# Nanobody substitutions against a ribonuclease P protein

The target is the ribonuclease P protein component from Candidatus Magasanikbacteria.

Target sequence: MLKKTHRLRKSKDYKRLVQNSRSYRFGALSVRVKPNQKNITRVGVVAGIAISKKAVVRNRVRRQLQEIMRLFLKEEKVRQGFDIMVRPDARAISLSYDKLRETLGNILQKVGVYAN

Starting nanobody, numbered sequentially along the chain: QVQLVETGGGLVQPGGSLKLSCAASGSTVSNYIMGWYRQAPGKQRELVATMASESLTNSEDSVKGRFTISRDNAKNTVYLQMNSLKPEDTAVYYCNALSTTYTANSYWGQGTQVTVSS

Folding the sequences together gives this model.
């Protein structure tokens, strides 16, 4: 689970992110990123009903992506100072953890917030 | 460690334009989240615009559409293009470099005065 300081939680912060960033897609994942001037990266995963009507499925995918981001932050693979929103689509349900991790790493590198 | 020097401030009429420069030395601007802040008399310093890369920028609502942050990596310089200036934009403008590493460091320039007056 992401540490509280790394969580993008308030609806106001999500709204500002959506209004002030573009969406980057790679495979079954998309992200939105903007600088936040807080010297700490905050992450939110939005697994909406579009990926599955079943809450248990949405929660499983959400928790997998949260864990991947937690490990990226722990391993210092993600630069600090950004708000990041991660959004899976329905194809994410059938991907392995390793494939989700690879895909998310590729997006973060493409947008310029991956450290290595 | 990076050192920052702002230039380009001055007196301008409402509706006018100015371009601020922030020359950096000691490190490259692309390693930082670069920012412009301003402080009007009696007010707190407030964020105006930020830039982590050409595609990762943000401007605050009060200046959106009027102010544009940009950079020239070859000159190691960050800019703030200010158009359609209003008296409310009168302030000292500061350049800031925020480290993106896990040992947070922030560096400030000395500021440059912008005065918008008829």
């Amino acid at each position: 689970m992401l540490k509280k300081t790394h969580r993008l939680r308030k609806s106001k912060d999500y709204k500002r992110l959506v209004q002030n960033s573009r969406s980057y897609r790679f495979g079954a994942l998309s992200v939105r990123v903007k600088p936040n001037q807080k010297n700490i990266t905050r992450v939110g995963v939005v697994a909406g009903i579009a990926i599955s009507k079943k809450a248990v499925v949405r929660n499983r995918v959400r928790r997998q992506l949260q864990e991947i981001m937690r490990l990226f932050l722990k391993e210092e693979k993600v630069r600090q100072g950004f708000d990041i929103m991660v959004r899976p689509d329905a194809r994410a349900i059938s991907l392995s953890y390793d494939k989700l991790r690879e895909t998310l790493g590729n997006i973060l590198q493409k947008v310029g917030v991956y450290a290595n | 460690q990076v050192q920052l020097v702002e230039t380009g401030g001055g007196l301008v009429q409402p509706g006018g334009s100015l371009k601020l420069s922030c020359a950096a030395s000691g490190s490259t601007v692309s390693n930082y989240i670069m920012g412009w802040y301003r402080q009007a008399p009696g007010k707190q310093r407030e964020l105006v615009a930020t830039m982590a890369s050409e595609s990762l920028t943000n401007s605050e609502d009060s200046v959106k559409g009027r102010f544009t942050i940009s950079r020239d990596n070859a000159k190691n310089t960050v800019y703030l293009q200010m158009n359609s200036l209003k008296p409310e934009d009168t302030a000292v403008y500061y350049c800031n470099a925020l480290s993106t590493t896990y040992t947070a460091n922030s560096y400030w320039g000395q500021g440059t005065q912008v005065t918008v007056s008829s």

Every structure and outcome here is a model's prediction, not an experimental measurement.

## Round 1: S30K/L98M/T101V

We begin with S30K/L98M/T101V, which ranks lower than the starting design, our template. In the template, L98 of CDR3 rests against the target's loop residues Q37 and N39, while binder S30 and T101 only graze the surface. The variant has no reliable pose, so we cannot trace the loss to a contact.

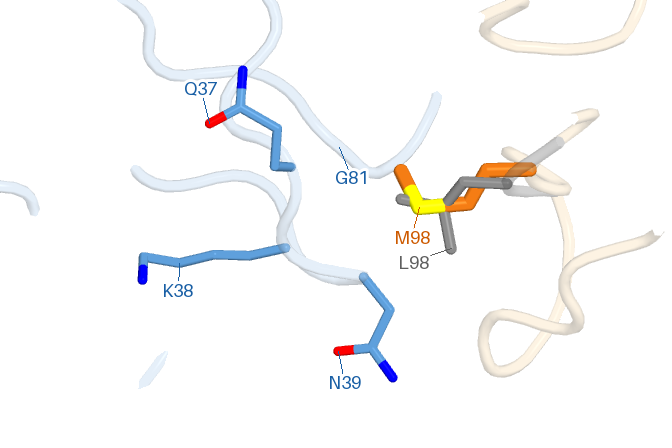
L98M beside target Q37, K38 and N39, with the old side chain gray, the new one orange and the target's residues blue. Each close-up shows one of several predicted models, with close polar atoms joined by dashes; the text counts only contacts that most of the models share.

## Round 2: G35Y/T50S/L56W

For G35Y/T50S/L56W, the predicted effect is strongly negative. In the template's CDR2, T50 lies against target Q37 and L56 against target V33, while G35 of CDR1 has no steady contact. The two large aromatics may be hard to accommodate, but without a trustworthy pose that is a guess.

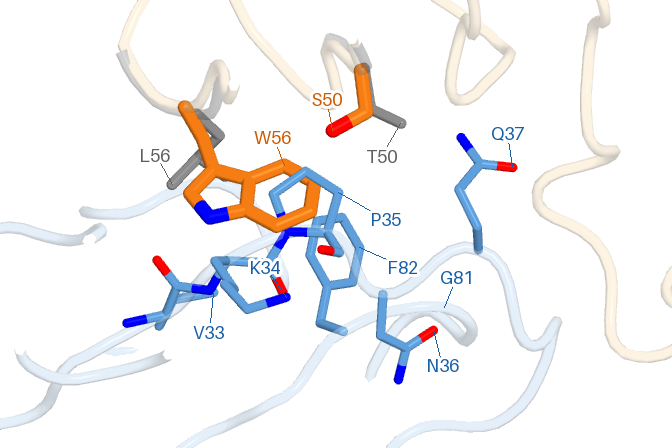
L56W and T50S overlaid on the template's pose, near target V33, P35 and Q37.

## Round 3: L56P/N58D/S99E

L56P/N58D/S99E ranks far lower. The template's S99 makes a backbone hydrogen bond with target N39, and its N58 brushes target R16, N20 and K34. Proline restricts the backbone and could distort CDR2 where it meets target V33, though the variant's placement is too uncertain to tell.

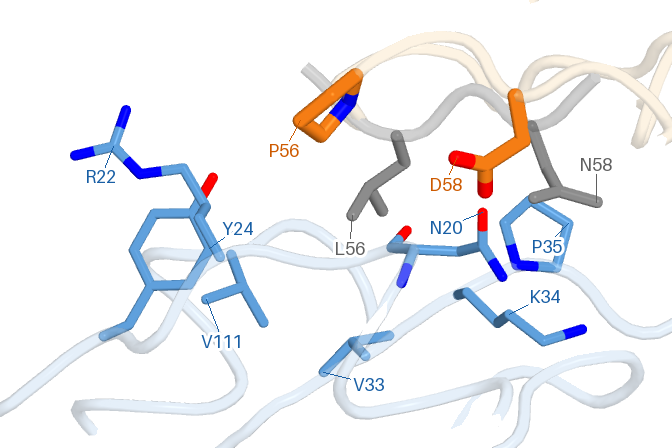
L56P and N58D overlaid on the template's pose, near target N20, V33 and K34.

## Round 4: S30D/L98R

S30D/L98R is expected to enhance affinity greatly. Where leucine only packed, the binder's R98 keeps contact with target Q37 and hydrogen-bonds to the backbone of target N36 and K38. Arginine's long reach and hydrogen-bond donors suit a loop with exposed carbonyls.

In CDR1, D30 turns a glancing contact with target R79 into a backbone hydrogen bond, and binder N58 now packs against and hydrogen-bonds to target K34. We cannot divide the credit, and both substitutions enter the template.

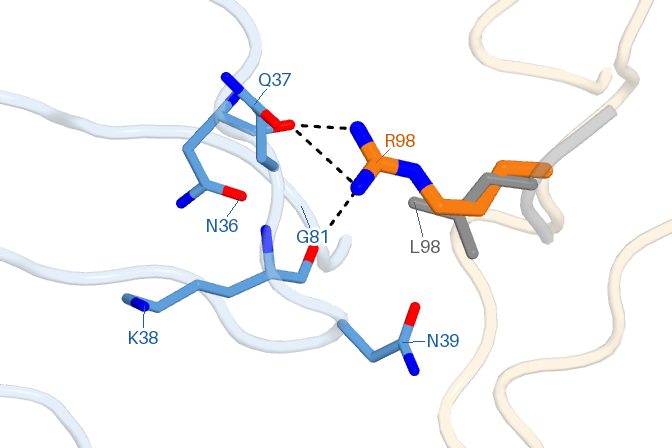
L98R beside target N36, Q37, K38 and N39.

## Round 5: N31D/L56W/T101V

Against this new template, N31D/L56W/T101V ranks far lower. Binder N31 and T101 hardly reach the target, whereas L56 sits on target V33 and P35. Tryptophan at 56 again appears in a variant with no reliable pose, which makes its bulk a suspect, although it has not been tried alone.

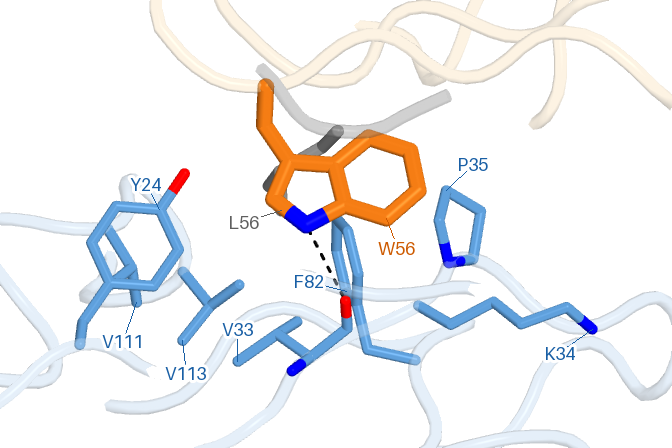
L56W among target Y24, V33, P35 and V111.

## Round 6: I33V/S53V/Y102W

With I33V/S53V/Y102W, we expect a large reduction in affinity. Binder S53 has no steady contact, but I33 of CDR1 covers target P35, G81 and F82. Y102 of CDR3 lies along target E76 and Q80, hydrogen-bonding to Q80 and to the backbone of L73 and V78.

Valine shortens one nonpolar side chain, and tryptophan lacks tyrosine's hydroxyl. Either could matter, but no dependable pose emerges to tell us.

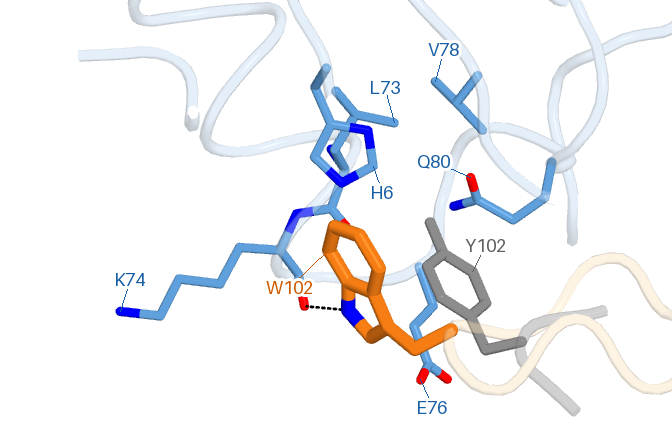
Y102W beside target L73, E76, V78 and Q80.

## Round 7: T50N

The single substitution T50N ranks higher. Threonine only skimmed target P35; asparagine packs against it and hydrogen-bonds to the backbone of target N36. Its amide probably reaches a partner that the shorter hydroxyl could not. Binder N58 also gains packing with target P35, as does Y102 with target V78. N50 joins the template.

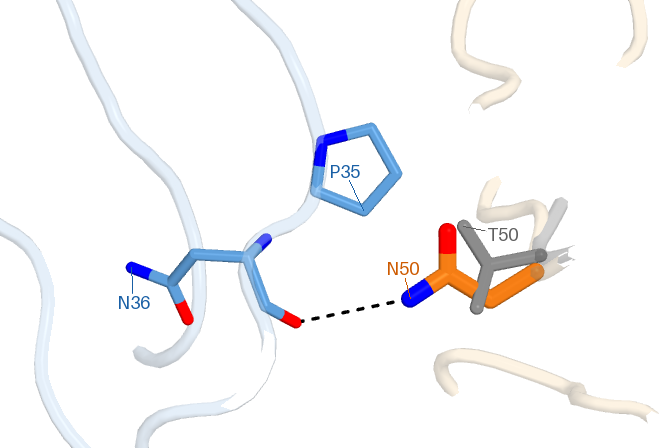
T50N beside target P35 and N36.

## Round 8: N31D/L56H/T57L

The predicted effect of N31D/L56H/T57L is strongly negative. Binder positions 31 and 57 remain at the fringe. H56 keeps contact with target V33, adds Y24, and trades leucine's packing on V111 for a hydrogen bond to its backbone.

Meanwhile, binder N58 loses its hydrogen bond to target K34 and its packing on P35, and Y102 loses its packing on target V78. A new bond apparently need not make up for disturbances elsewhere.

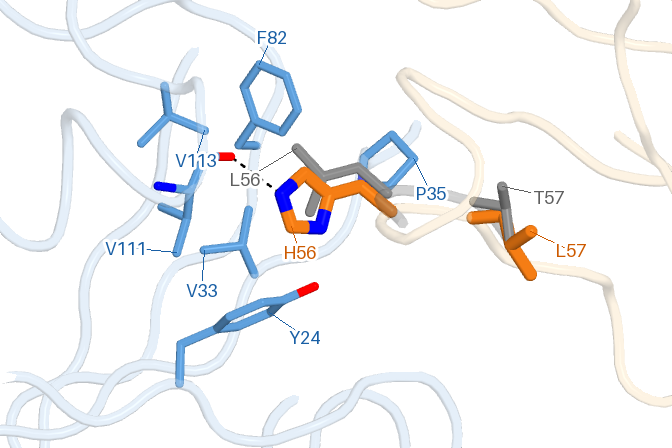
L56H and T57L near target Y24, V33, P35 and V111.

## Round 9: I33V/R98E/T100L

I33V/R98E/T100L also ranks far below the template, whose T100 rests on target R79 and F82, hydrogen-bonds to R79, and pairs backbone to backbone with Q80. Leucine has no hydroxyl, valine at 33 offers less packing surface, and glutamate at 98 cannot donate to the target's carbonyls. These are only candidate explanations, since the pose is unresolved.

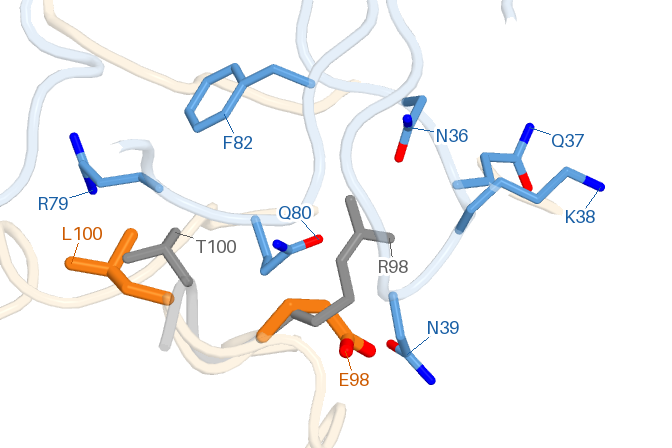
T100L and R98E overlaid on the template's pose, near target N36, K38, R79 and Q80.

## Round 10: T57I

T57I leaves the ranking essentially unchanged. Threonine at this CDR2 position grazes target K34 and P35, and isoleucine grazes N20 and P35, so the side chain probably contributes little. Framework E60 gains a salt bridge with target R16, without evident benefit. We keep the template.

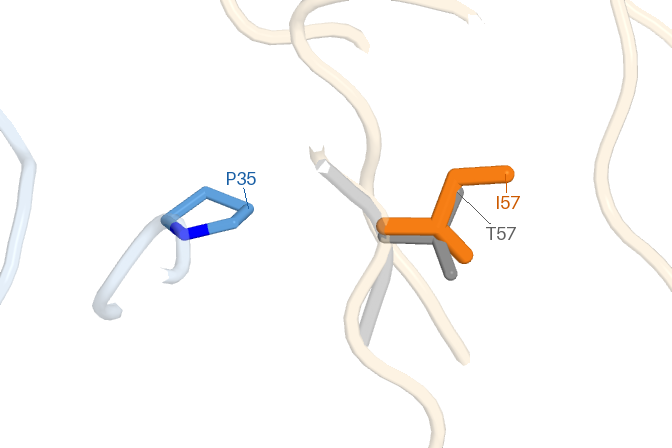
T57I near target P35.

## Round 11: I33R/T100Q/A104K

I33R/T100Q/A104K is expected to reduce affinity sharply. It puts a charge where binder I33 covered target P35 and F82, lengthens the side chain beside target R79, and replaces a small alanine against target N39 with lysine. Crowding or repulsion from this basic target is plausible, but the model cannot place the variant with confidence.

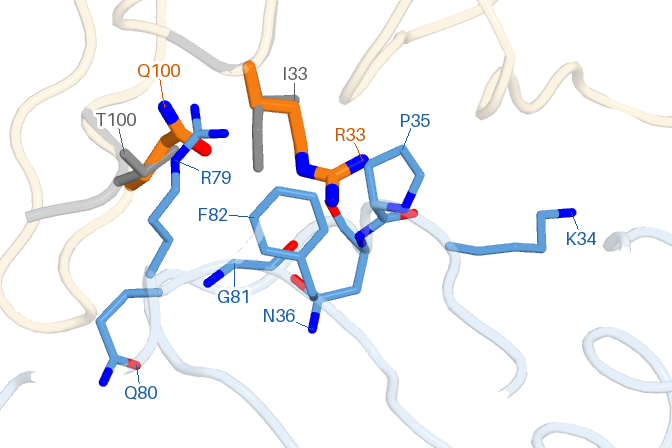
I33R and T100Q overlaid on the template's pose, near target P35, R79 and F82.

## Round 12: D30S/T57I/N58D

For D30S/T57I/N58D, the predicted effect is positive. Binder position 30 goes from a marginal contact to no steady one, and 57 stays peripheral. D58 keeps asparagine's packing on target K34 and P35 and now forms salt bridges with R16 and K34.

A carboxylate between basic side chains is the likeliest explanation, since T57I alone was neutral, though N58D is not isolated. All three substitutions carry forward.

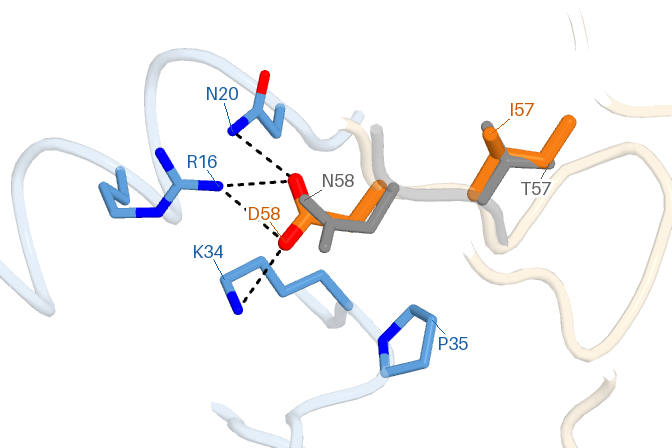
N58D and T57I near target R16, N20, K34 and P35.

## Round 13: R98Q

R98Q ranks about level with the template. Arginine hydrogen-bonds to the backbone of target N36, Q37 and K38; glutamine instead packs against and hydrogen-bonds to N39. This suggests that the loop accepts more than one polar partner and that positive charge is not essential. The template retains R98.

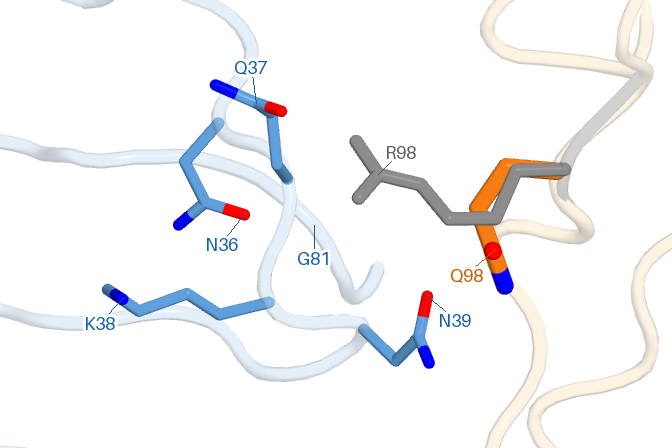
R98Q beside the target loop from N36 to N39.

## Round 14: L56V/T100L/Y102A

L56V/T100L/Y102A ranks far lower. Binder V56 gives up target V111 but touches V33, K34, P35 and F82, and L100 preserves threonine's contacts. A102 merely brushes target Q80, losing tyrosine's packing and hydrogen bonds.

Binder N50 and R98 also lose their bonds to the backbone of target N36 and K38, respectively. Removing tyrosine is the most conspicuous change, but we cannot assign it the whole loss.

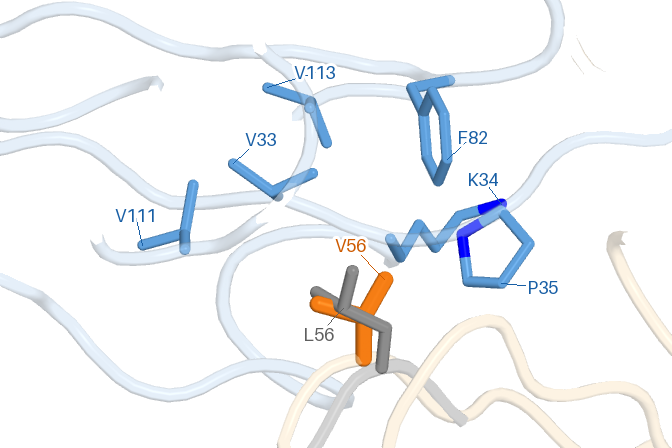
L56V among target V33, K34, P35 and F82.

## Round 15: S55D/D58N/R98L

We expect S55D/D58N/R98L to reduce affinity. In CDR2, D55 exchanges serine's hydrogen bond to target Y24 for a salt bridge with R22. N58 keeps its packing but offers only a hydrogen bond to target R16 in place of the salt bridges. Binder L98 rests on target N39, with no bonds to the loop's backbone. The new charge pair seems not to repay these losses.

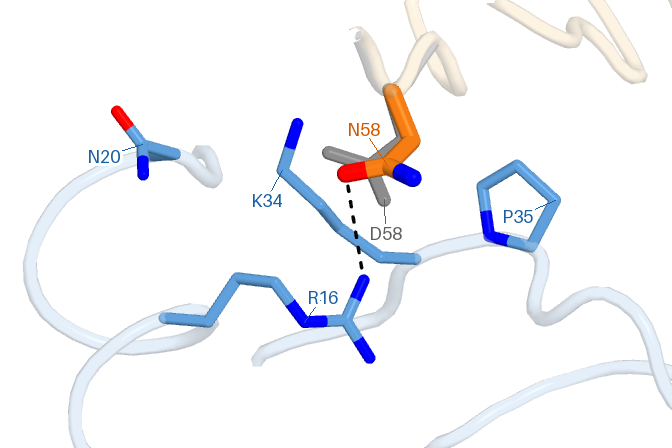
D58N beside target R16, N20, K34 and P35.

## Round 16: N50T/R98L

The predicted effect of N50T/R98L is strongly negative. Both binder positions lose their hydrogen bonds to the target loop's backbone. T50 and framework Y37 instead bond to target Q37, and L98 packs against Q37 and N39.

Farther away, binder T100 loses its packing on target F82, and Y102 its bond to the backbone of target L73. We can infer that contacts centered on Q37 are a poor replacement for engaging the loop's backbone.

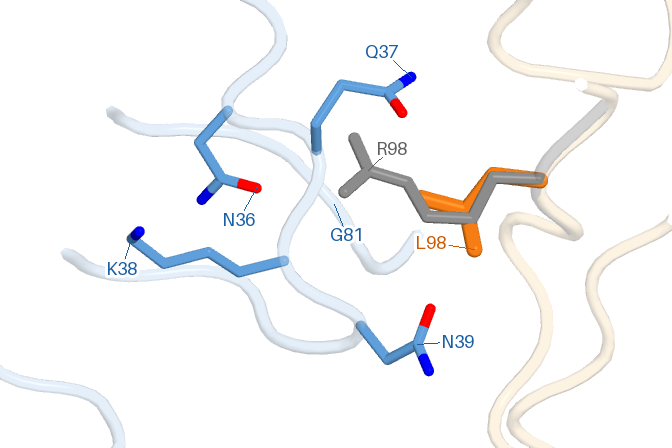
R98L beside target N36, Q37, K38 and N39.

## The resulting design

The best design overall comes from round 12 and differs from the start by T50N/T57I/N58D/L98R. It ranks far higher than the starting nanobody, with a confidently predicted interface.

Final sequence: QVQLVETGGGLVQPGGSLKLSCAASGSTVSNYIMGWYRQAPGKQRELVANMASESLIDSEDSVKGRFTISRDNAKNTVYLQMNSLKPEDTAVYYCNARSTTYTANSYWGQGTQVTVSS

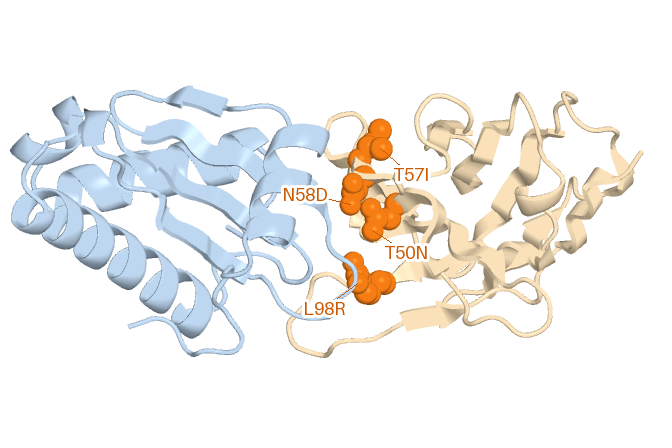
The whole final complex, with the target pale blue, the binder pale orange and the side chains that differ from the start as orange spheres.

## What this target wants

The predictions favor polar partners for the target's N36–N39 loop: asparagine at binder position 50, and arginine or glutamine at 98. They also favor aspartate at 58, between target R16 and K34. Binder positions 30 and 57 appear more forgiving.

The predicted interface also rests on nonpolar I33 over target P35 and F82, and L56 against target V33 and V111. In CDR3, the backbone at 100 pairs with target Q80, and Y102 supplies both a ring for packing and a hydroxyl for hydrogen bonding.

The predictions disfavor designs with leucine or glutamate at 98, a shorter or charged residue at 33, or replacements for L56, T100 or Y102. Those warnings come from combined substitutions, so they mark risks without establishing the cost of any single change.